The starting design is a 63-residue minibinder that rests two helices against a BPSL0067 family protein. All structures and binding outcomes described here are computed, and none has been measured experimentally.

Target sequence: MSYVYSDARKLELKDKIGDFECVTLIRHFTRAPNTAAWREGAKVLGNKNLAEGTAVATFVDGKWPGKAHGNHSAFYLGQVSDGIYLLDQWPNMETKQKISKRFIRSLGKDKKGNCIRPTENADAYSVIE

Starting design: NRFADFGMPFTPNELADELATFRSLEAYARTLGSEEGRELMERIRRFKRIYLREFFRRRAAAA

Predicted starting complex, target first:
Amino acid sequence: MSYVYSDARKLELKDKIGDFECVTLIRHFTRAPNTAAWREGAKVLGNKNLAEGTAVATFVDGKWPGKAHGNHSAFYLGQVSDGIYLLDQWPNMETKQKISKRFIRSLGKDKKGNCIRPTENADAYSVIE
Amino acid sequence: NRFADFGMPFTPNELADELATFRSLEAYARTLGSEEGRELMERIRRFKRIYLREFFRRRAAAA
Repeated sequence: MSYVYSDARKLELKDKIGDFECVTLIRHFTRAPNTAAWREGAKVLGNKNLAEGTAVATFVDGKWPGKAHGNHSAFYLGQVSDGIYLLDQWPNMETKQKISKRFIRSLGKDKKGNCIRPTENADAYSVIE
Repeated sequence: NRFADFGMPFTPNELADELATFRSLEAYARTLGSEEGRELMERIRRFKRIYLREFFRRRAAAA
């Protein structure tokens, strides 16, 4: 079961909402539950049938890790062979003035099998379920 | 439309943002050291070449 906001692309360049946290954007527009209930679904990259506006995130051991930093959530807008487009927000006003689109690339994994820089790595994103 | 895919309506600010992203990734790759850092750097540099080629190709074609 996934969470989709089909009008997500219309949010591009709108003012950020709430506390400006990435999860707030997702929960506001999709009725997704609190992050403690989020579970890792299908990987985004390579999933060509994924609907525009699907809520996606990085996960640790299939879950959103609560108080840990280094995780991110966004609306999926599309992909090409080596990257995905995300629509998101985050608090820093110097680097994210508005809800906005960004393109992130498949950076691969380190020798331990962990995704390199997961919030900026297309390989790290999975559907929120 | 590849222009929409890269978020590139041919403005200097969007190019500058992408180049800053590549600089950040290259700096990260240098912190890894050893073979792992070299492999990541090569991947980043390939992405940068592809991006710049596509950026300027699209500007030339968007008349």

On the binder's first helix, E18 forms a salt bridge with target R105, and F22 lies against the same arginine. Binder S24, L25 and Y28 gather around target R117. From the second helix, E36 meets target D110 and K111, L40 touches target I116, R43 hydrogen-bonds to the backbone of target S106 and L107, and F47 covers target D82, R105 and S106.

Replacing F with Y at position 22 and L with Y at position 25 may render the binder far less potent than the starting design, according to the prediction. Binder F22 originally contacts target R105, and L25 sits against target L107 and R117. The variant cannot be placed reliably, so crowding by the larger, more polar tyrosines is only a possible cause.

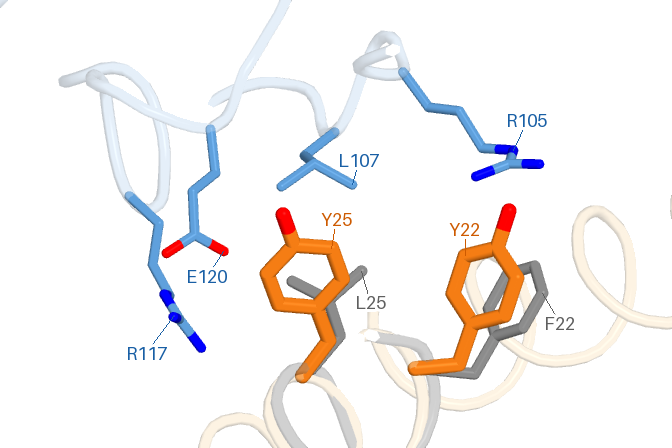
F to Y at position 22 and L to Y at position 25 are overlaid on the earlier pose, with old side chains gray, new ones orange and target R105, L107, R117 and E120 blue. In every panel, a dashed line is a polar contact in that particular model; the discussion ignores those that don't recur across predictions.

For predicted binding, S to Y at position 24 with E to Y at position 36 is very harmful. Binder S24 hydrogen-bonds to target R117, and binder E36 to the backbone of target K111. No dependable pose emerges, but losing these bonds may outweigh any relief of the repulsion between binder E36 and target D110.

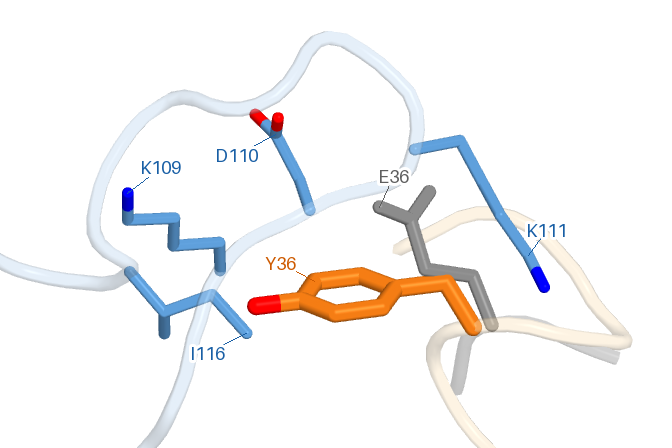
E to Y at position 36 is overlaid on the earlier pose near target K109, D110, K111 and I116.

What R to P at position 2 does to computed binding is improve it, and this design becomes the running best. The arginine has no stable partner, whereas the proline brushes target V80, S81 and D82. Such light contact explains little, though proline may help by stiffening the binder's opening loop.

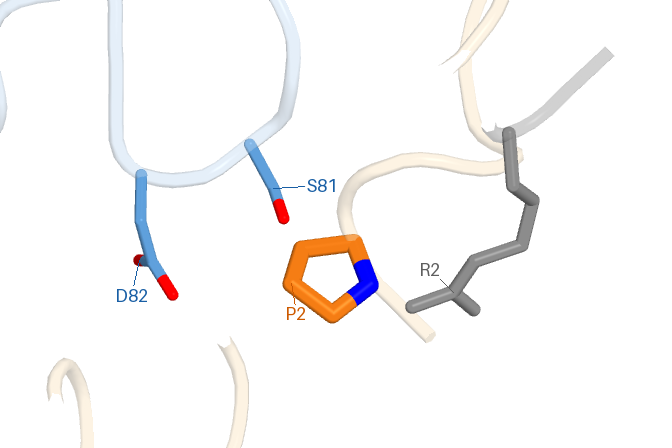
R to P at position 2 appears beside target S81 and D82, with the old binder overlaid on the new pose.

The design carrying D to N at position 17 is predicted to underperform the running best. Neither side chain holds a lasting contact with the target. The binder shifts, however, and its F6 leaves target Q79 and V80 while its M8 leaves target Y85, which suggests an indirect cost.

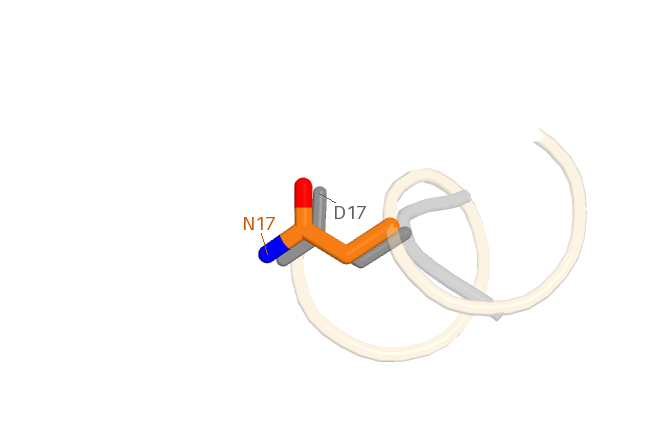
D to N at position 17 is shown, with no target residue near enough to draw.

P to E at position 12 and D to N at position 17, when placed in the running best, favorably shift modelled binding, and both are carried forward. The binder repositions, and its N17 now hydrogen-bonds to the backbone of target T95. Binder P2 gains a backbone hydrogen bond to target Y85 and contact with target F103. Position 12 has no steady partner before or after, but since N17 alone is unfavorable, the glutamate appears to make the difference, perhaps by altering the start of the first helix.

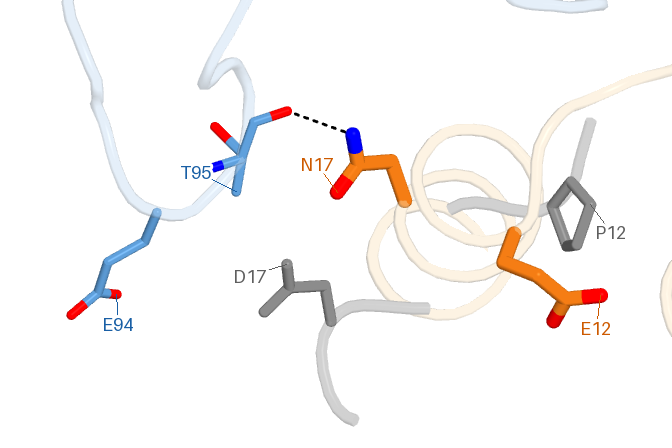
P to E at position 12 and D to N at position 17 appear with target E94 and T95, the old binder overlaid on the new pose.

Per the model, G to D at position 7 with F to A at position 47 probably impairs recognition of the target severely. Binder G7 grazes target R9 and binder F47 leans on target R105, but the variant's placement is uncertain. The loop may need glycine's backbone freedom, although this pair cannot separate that from the loss of the ring.

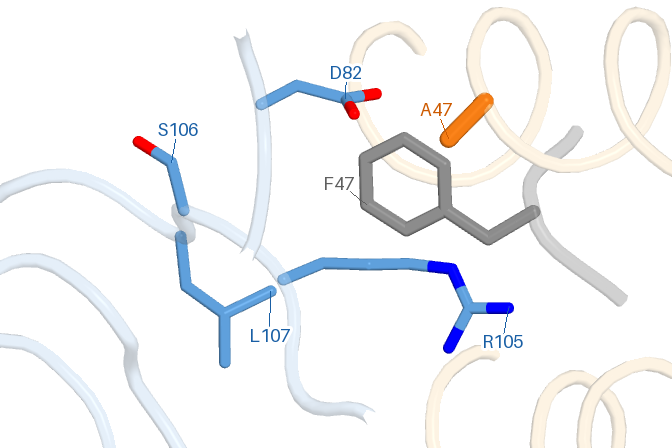
F to A at position 47 is shown with target D82, R105, S106 and L107.

F to A at position 47 with R to E at position 53 is predicted to render the binder more potent, and both join the running best. Alanine still touches target R105, while position 53 stays off the interface. Binder G7 gains a backbone hydrogen bond to target R9, and binder M8 takes over from F6 against target L77 and Y85. Neither replacement can be credited alone, but the ring is dispensable here, which casts suspicion on the aspartate in the previous design.

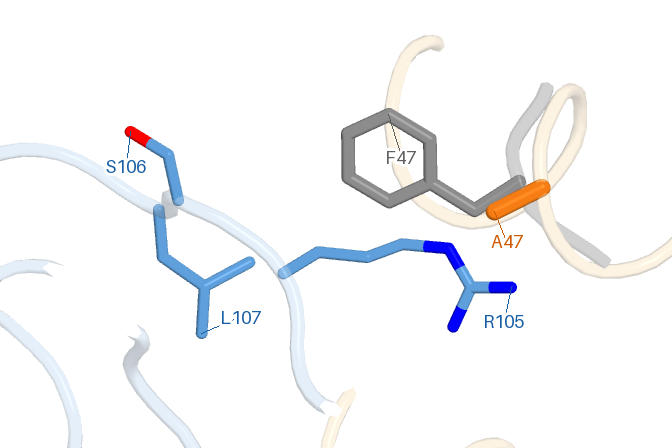
F to A at position 47 is shown with target R105, S106 and L107.

For computed binding, F to V at position 3 with F to Y at position 22 is strongly detrimental. Binder F3 only skims target F103 and R105, and binder F22 rests on that same arginine. The variant has no trustworthy pose. Both designs with Y22 fare badly, hinting that its hydroxyl is unwelcome, though neither isolates it.

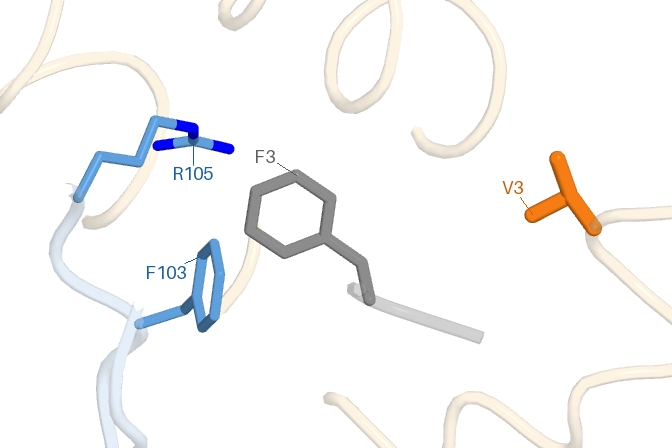
F to V at position 3 is overlaid on the earlier pose near target F103 and R105.

What T to K at position 21 with A to Y at position 47 does to predicted binding is reduce it sharply. Where threonine hardly reaches target E120, lysine forms a salt bridge with it, but also approaches the positive target R102. The tyrosine extends from target R105 to S106 and L107, hydrogen-bonding to the S106 backbone, while binder F22 loses target R105. That loss and the charge repulsion may outweigh the added contacts.

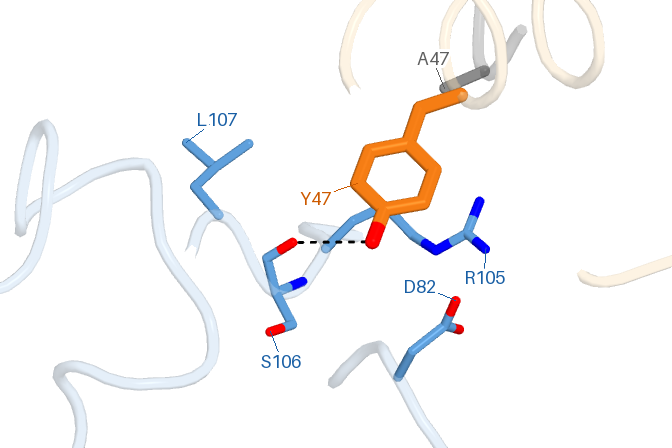
A to Y at position 47 is shown with target D82, R105, S106 and L107.

The design carrying T to I at position 11 and A to T at position 20 falls far below the running best in modelled binding. Binder T11 contacts target L13 and binder A20 lightly meets target T95, but the variant cannot be positioned with confidence. A threonine just before a helix often caps it, a role that isoleucine could not fill.

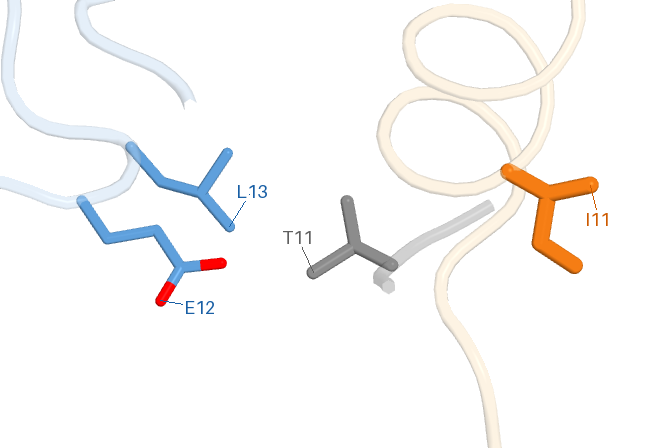
T to I at position 11 is overlaid on the earlier pose near target E12 and L13.

E to D at position 14 and T to W at position 21, placed in the running best, shift predicted binding very unfavorably. The shorter aspartate keeps the salt bridge to target K101 but loses the hydrogen bond to its backbone and the contact with target S100. Tryptophan spreads over target I104, R105, L107 and E120. The binder moves, and its P2 and G7 lose their backbone hydrogen bonds, a plausible source of the decline.

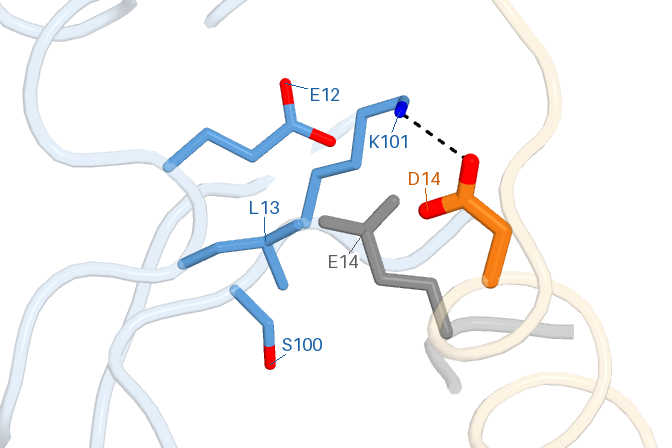
E to D at position 14 is shown with target E12, L13, S100 and K101.

Per the model, F to E at position 3 with F to Q at position 10 probably weakens recognition greatly. Binder F3 is peripheral, but F10 nestles among target Y85, K101, R102 and F103. Glutamine would be a poor substitute against these rings and long side chains, although without a reliable pose this remains an inference.

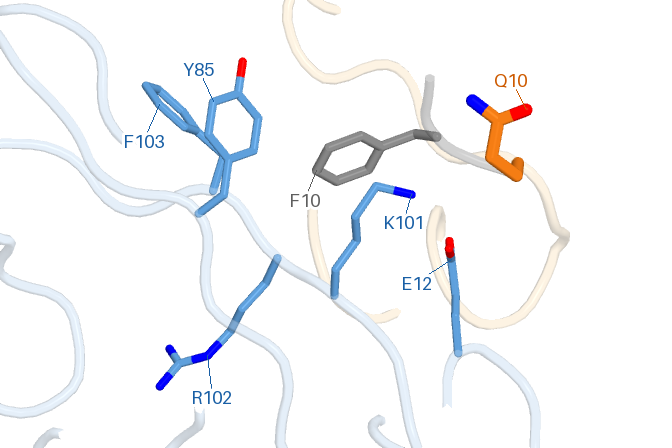
F to Q at position 10 is overlaid on the earlier pose among target E12, Y85, K101, R102 and F103.

N to Y at position 13 with E to N at position 14 is expected to render the binder far less potent. Binder N13 hydrogen-bonds to target Q97, and binder E14 pairs with target K101. The new contacts are unresolved, but a neutral asparagine cannot keep the salt bridge, and tyrosine may be too long to preserve the hydrogen bond.

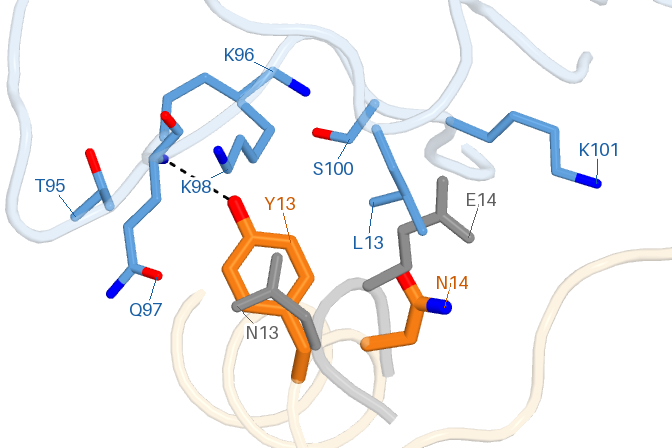
N to Y at position 13 and E to N at position 14 appear with target residues including Q97, S100 and K101.

For modelled binding, T to V at position 11 with Y to W at position 28 is highly damaging. Valine resembles the threonine beside target L13 in shape but lacks its hydroxyl, and tryptophan enlarges the ring lying on target I116 and R117. Either could be responsible, and the variant yields no credible pose to distinguish them.

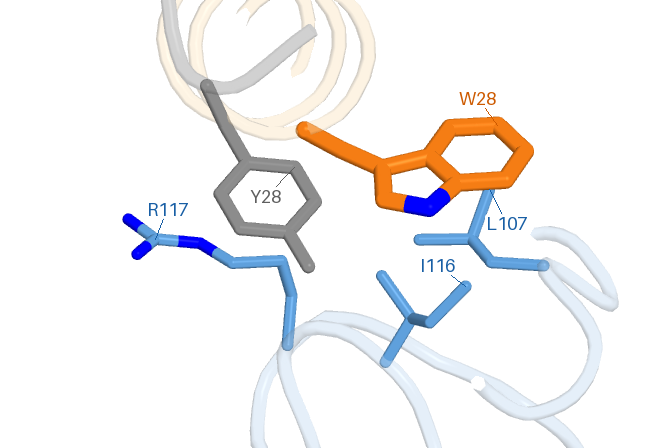
Y to W at position 28 is shown with target L107, I116 and R117.

What T to W at position 21 does alone to computed binding is reduce it greatly. In place of threonine's faint contact with target E120, tryptophan again covers target I104, R105, L107 and E120 and hydrogen-bonds to the E120 backbone. The binder again shifts, its P2 and G7 losing their bonds to target Y85 and R9. Bulk here seems to gain local contact at the expense of the opening loop.

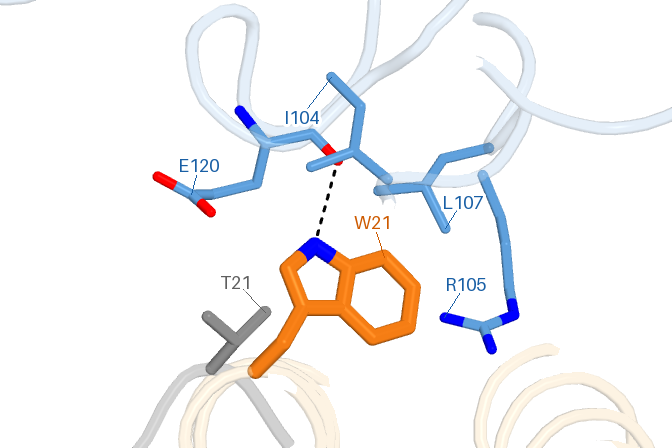
T to W at position 21 is shown with target I104, R105, L107 and E120.

The design carrying P to Y at position 2 and T to F at position 11 is predicted to underperform the running best by a wide margin. Binder P2 engages target Y85 and F103, and binder T11 meets target L13. The variant settles into no convincing pose. Every replacement at position 11 removes the hydroxyl and accompanies a large decline, which fits a capping role, but each comes with a second change.

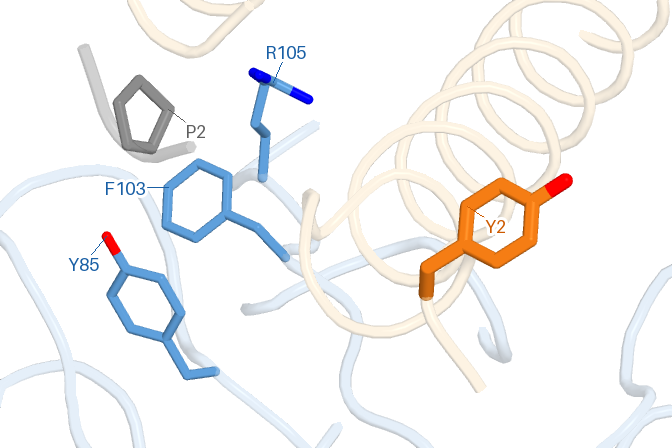
P to Y at position 2 is overlaid on the earlier pose near target Y85, F103 and R105.

F to Y at position 10 and F to D at position 22, when placed in the running best, shift expected binding steeply downward. The first adds a hydroxyl to the ring seated by target Y85 and F103, and the second removes the ring from target R105. The resulting contacts are uncertain, but any attraction between aspartate and that arginine appears insufficient to compensate.

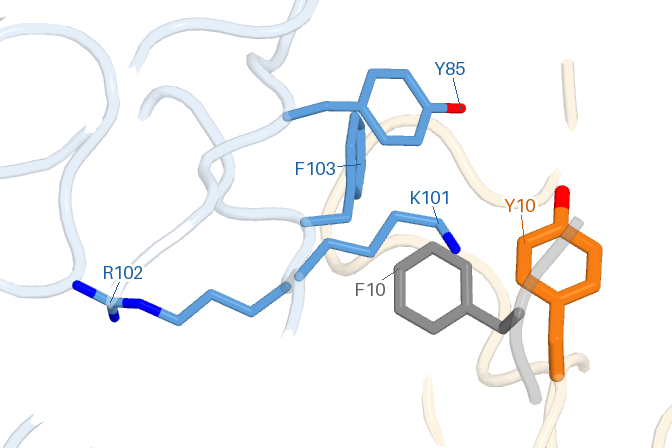
F to Y at position 10 is overlaid on the earlier pose among target Y85, K101, R102 and F103.

The best design overall combines R to P at position 2, P to E at position 12, D to N at position 17, F to A at position 47 and R to E at position 53. It is predicted to bind far better than the starting design, and its interface is modelled with confidence.

Final design: NPFADFGMPFTENELANELATFRSLEAYARTLGSEEGRELMERIRRAKRIYLEEFFRRRAAAA

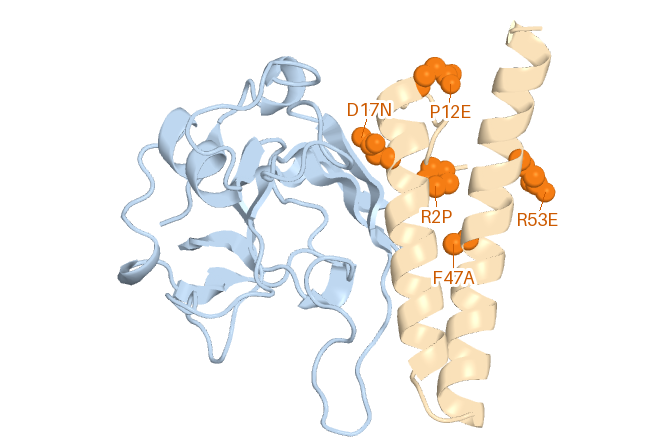
The final complex is shown with the target pale blue, the binder pale orange and the side chains that differ from the start as orange spheres.

Against this target, the predictions favor a binder whose opening loop lies along the target's strands. Binder P2, G7 and P9 make backbone hydrogen bonds to target Y85, R9 and K101, respectively, while binder M8 and F10 supply nonpolar surface around target Y85. Polar side chains suit the next stretch: threonine at position 11, glutamate at 14 for target K101, and asparagines at 13 and 17 for target Q97 and T95, with N17 favored only alongside binder E12. Farther on, the favored binder keeps F22 on target R105, uses S24, L25 and Y28 to surround target R117, and holds the backbone of target S106 and L107 with R43. Alanine suffices at position 47, at least together with binder E53.

The predictions disfavor bulk at binder position 21, most clearly tryptophan. On the weaker evidence of paired replacements, they also disfavor more polar residues at positions 10 and 22 and the loss of binder G7, T11 or E14. Added local contact is not favored when it comes with the loss of anchoring contacts elsewhere.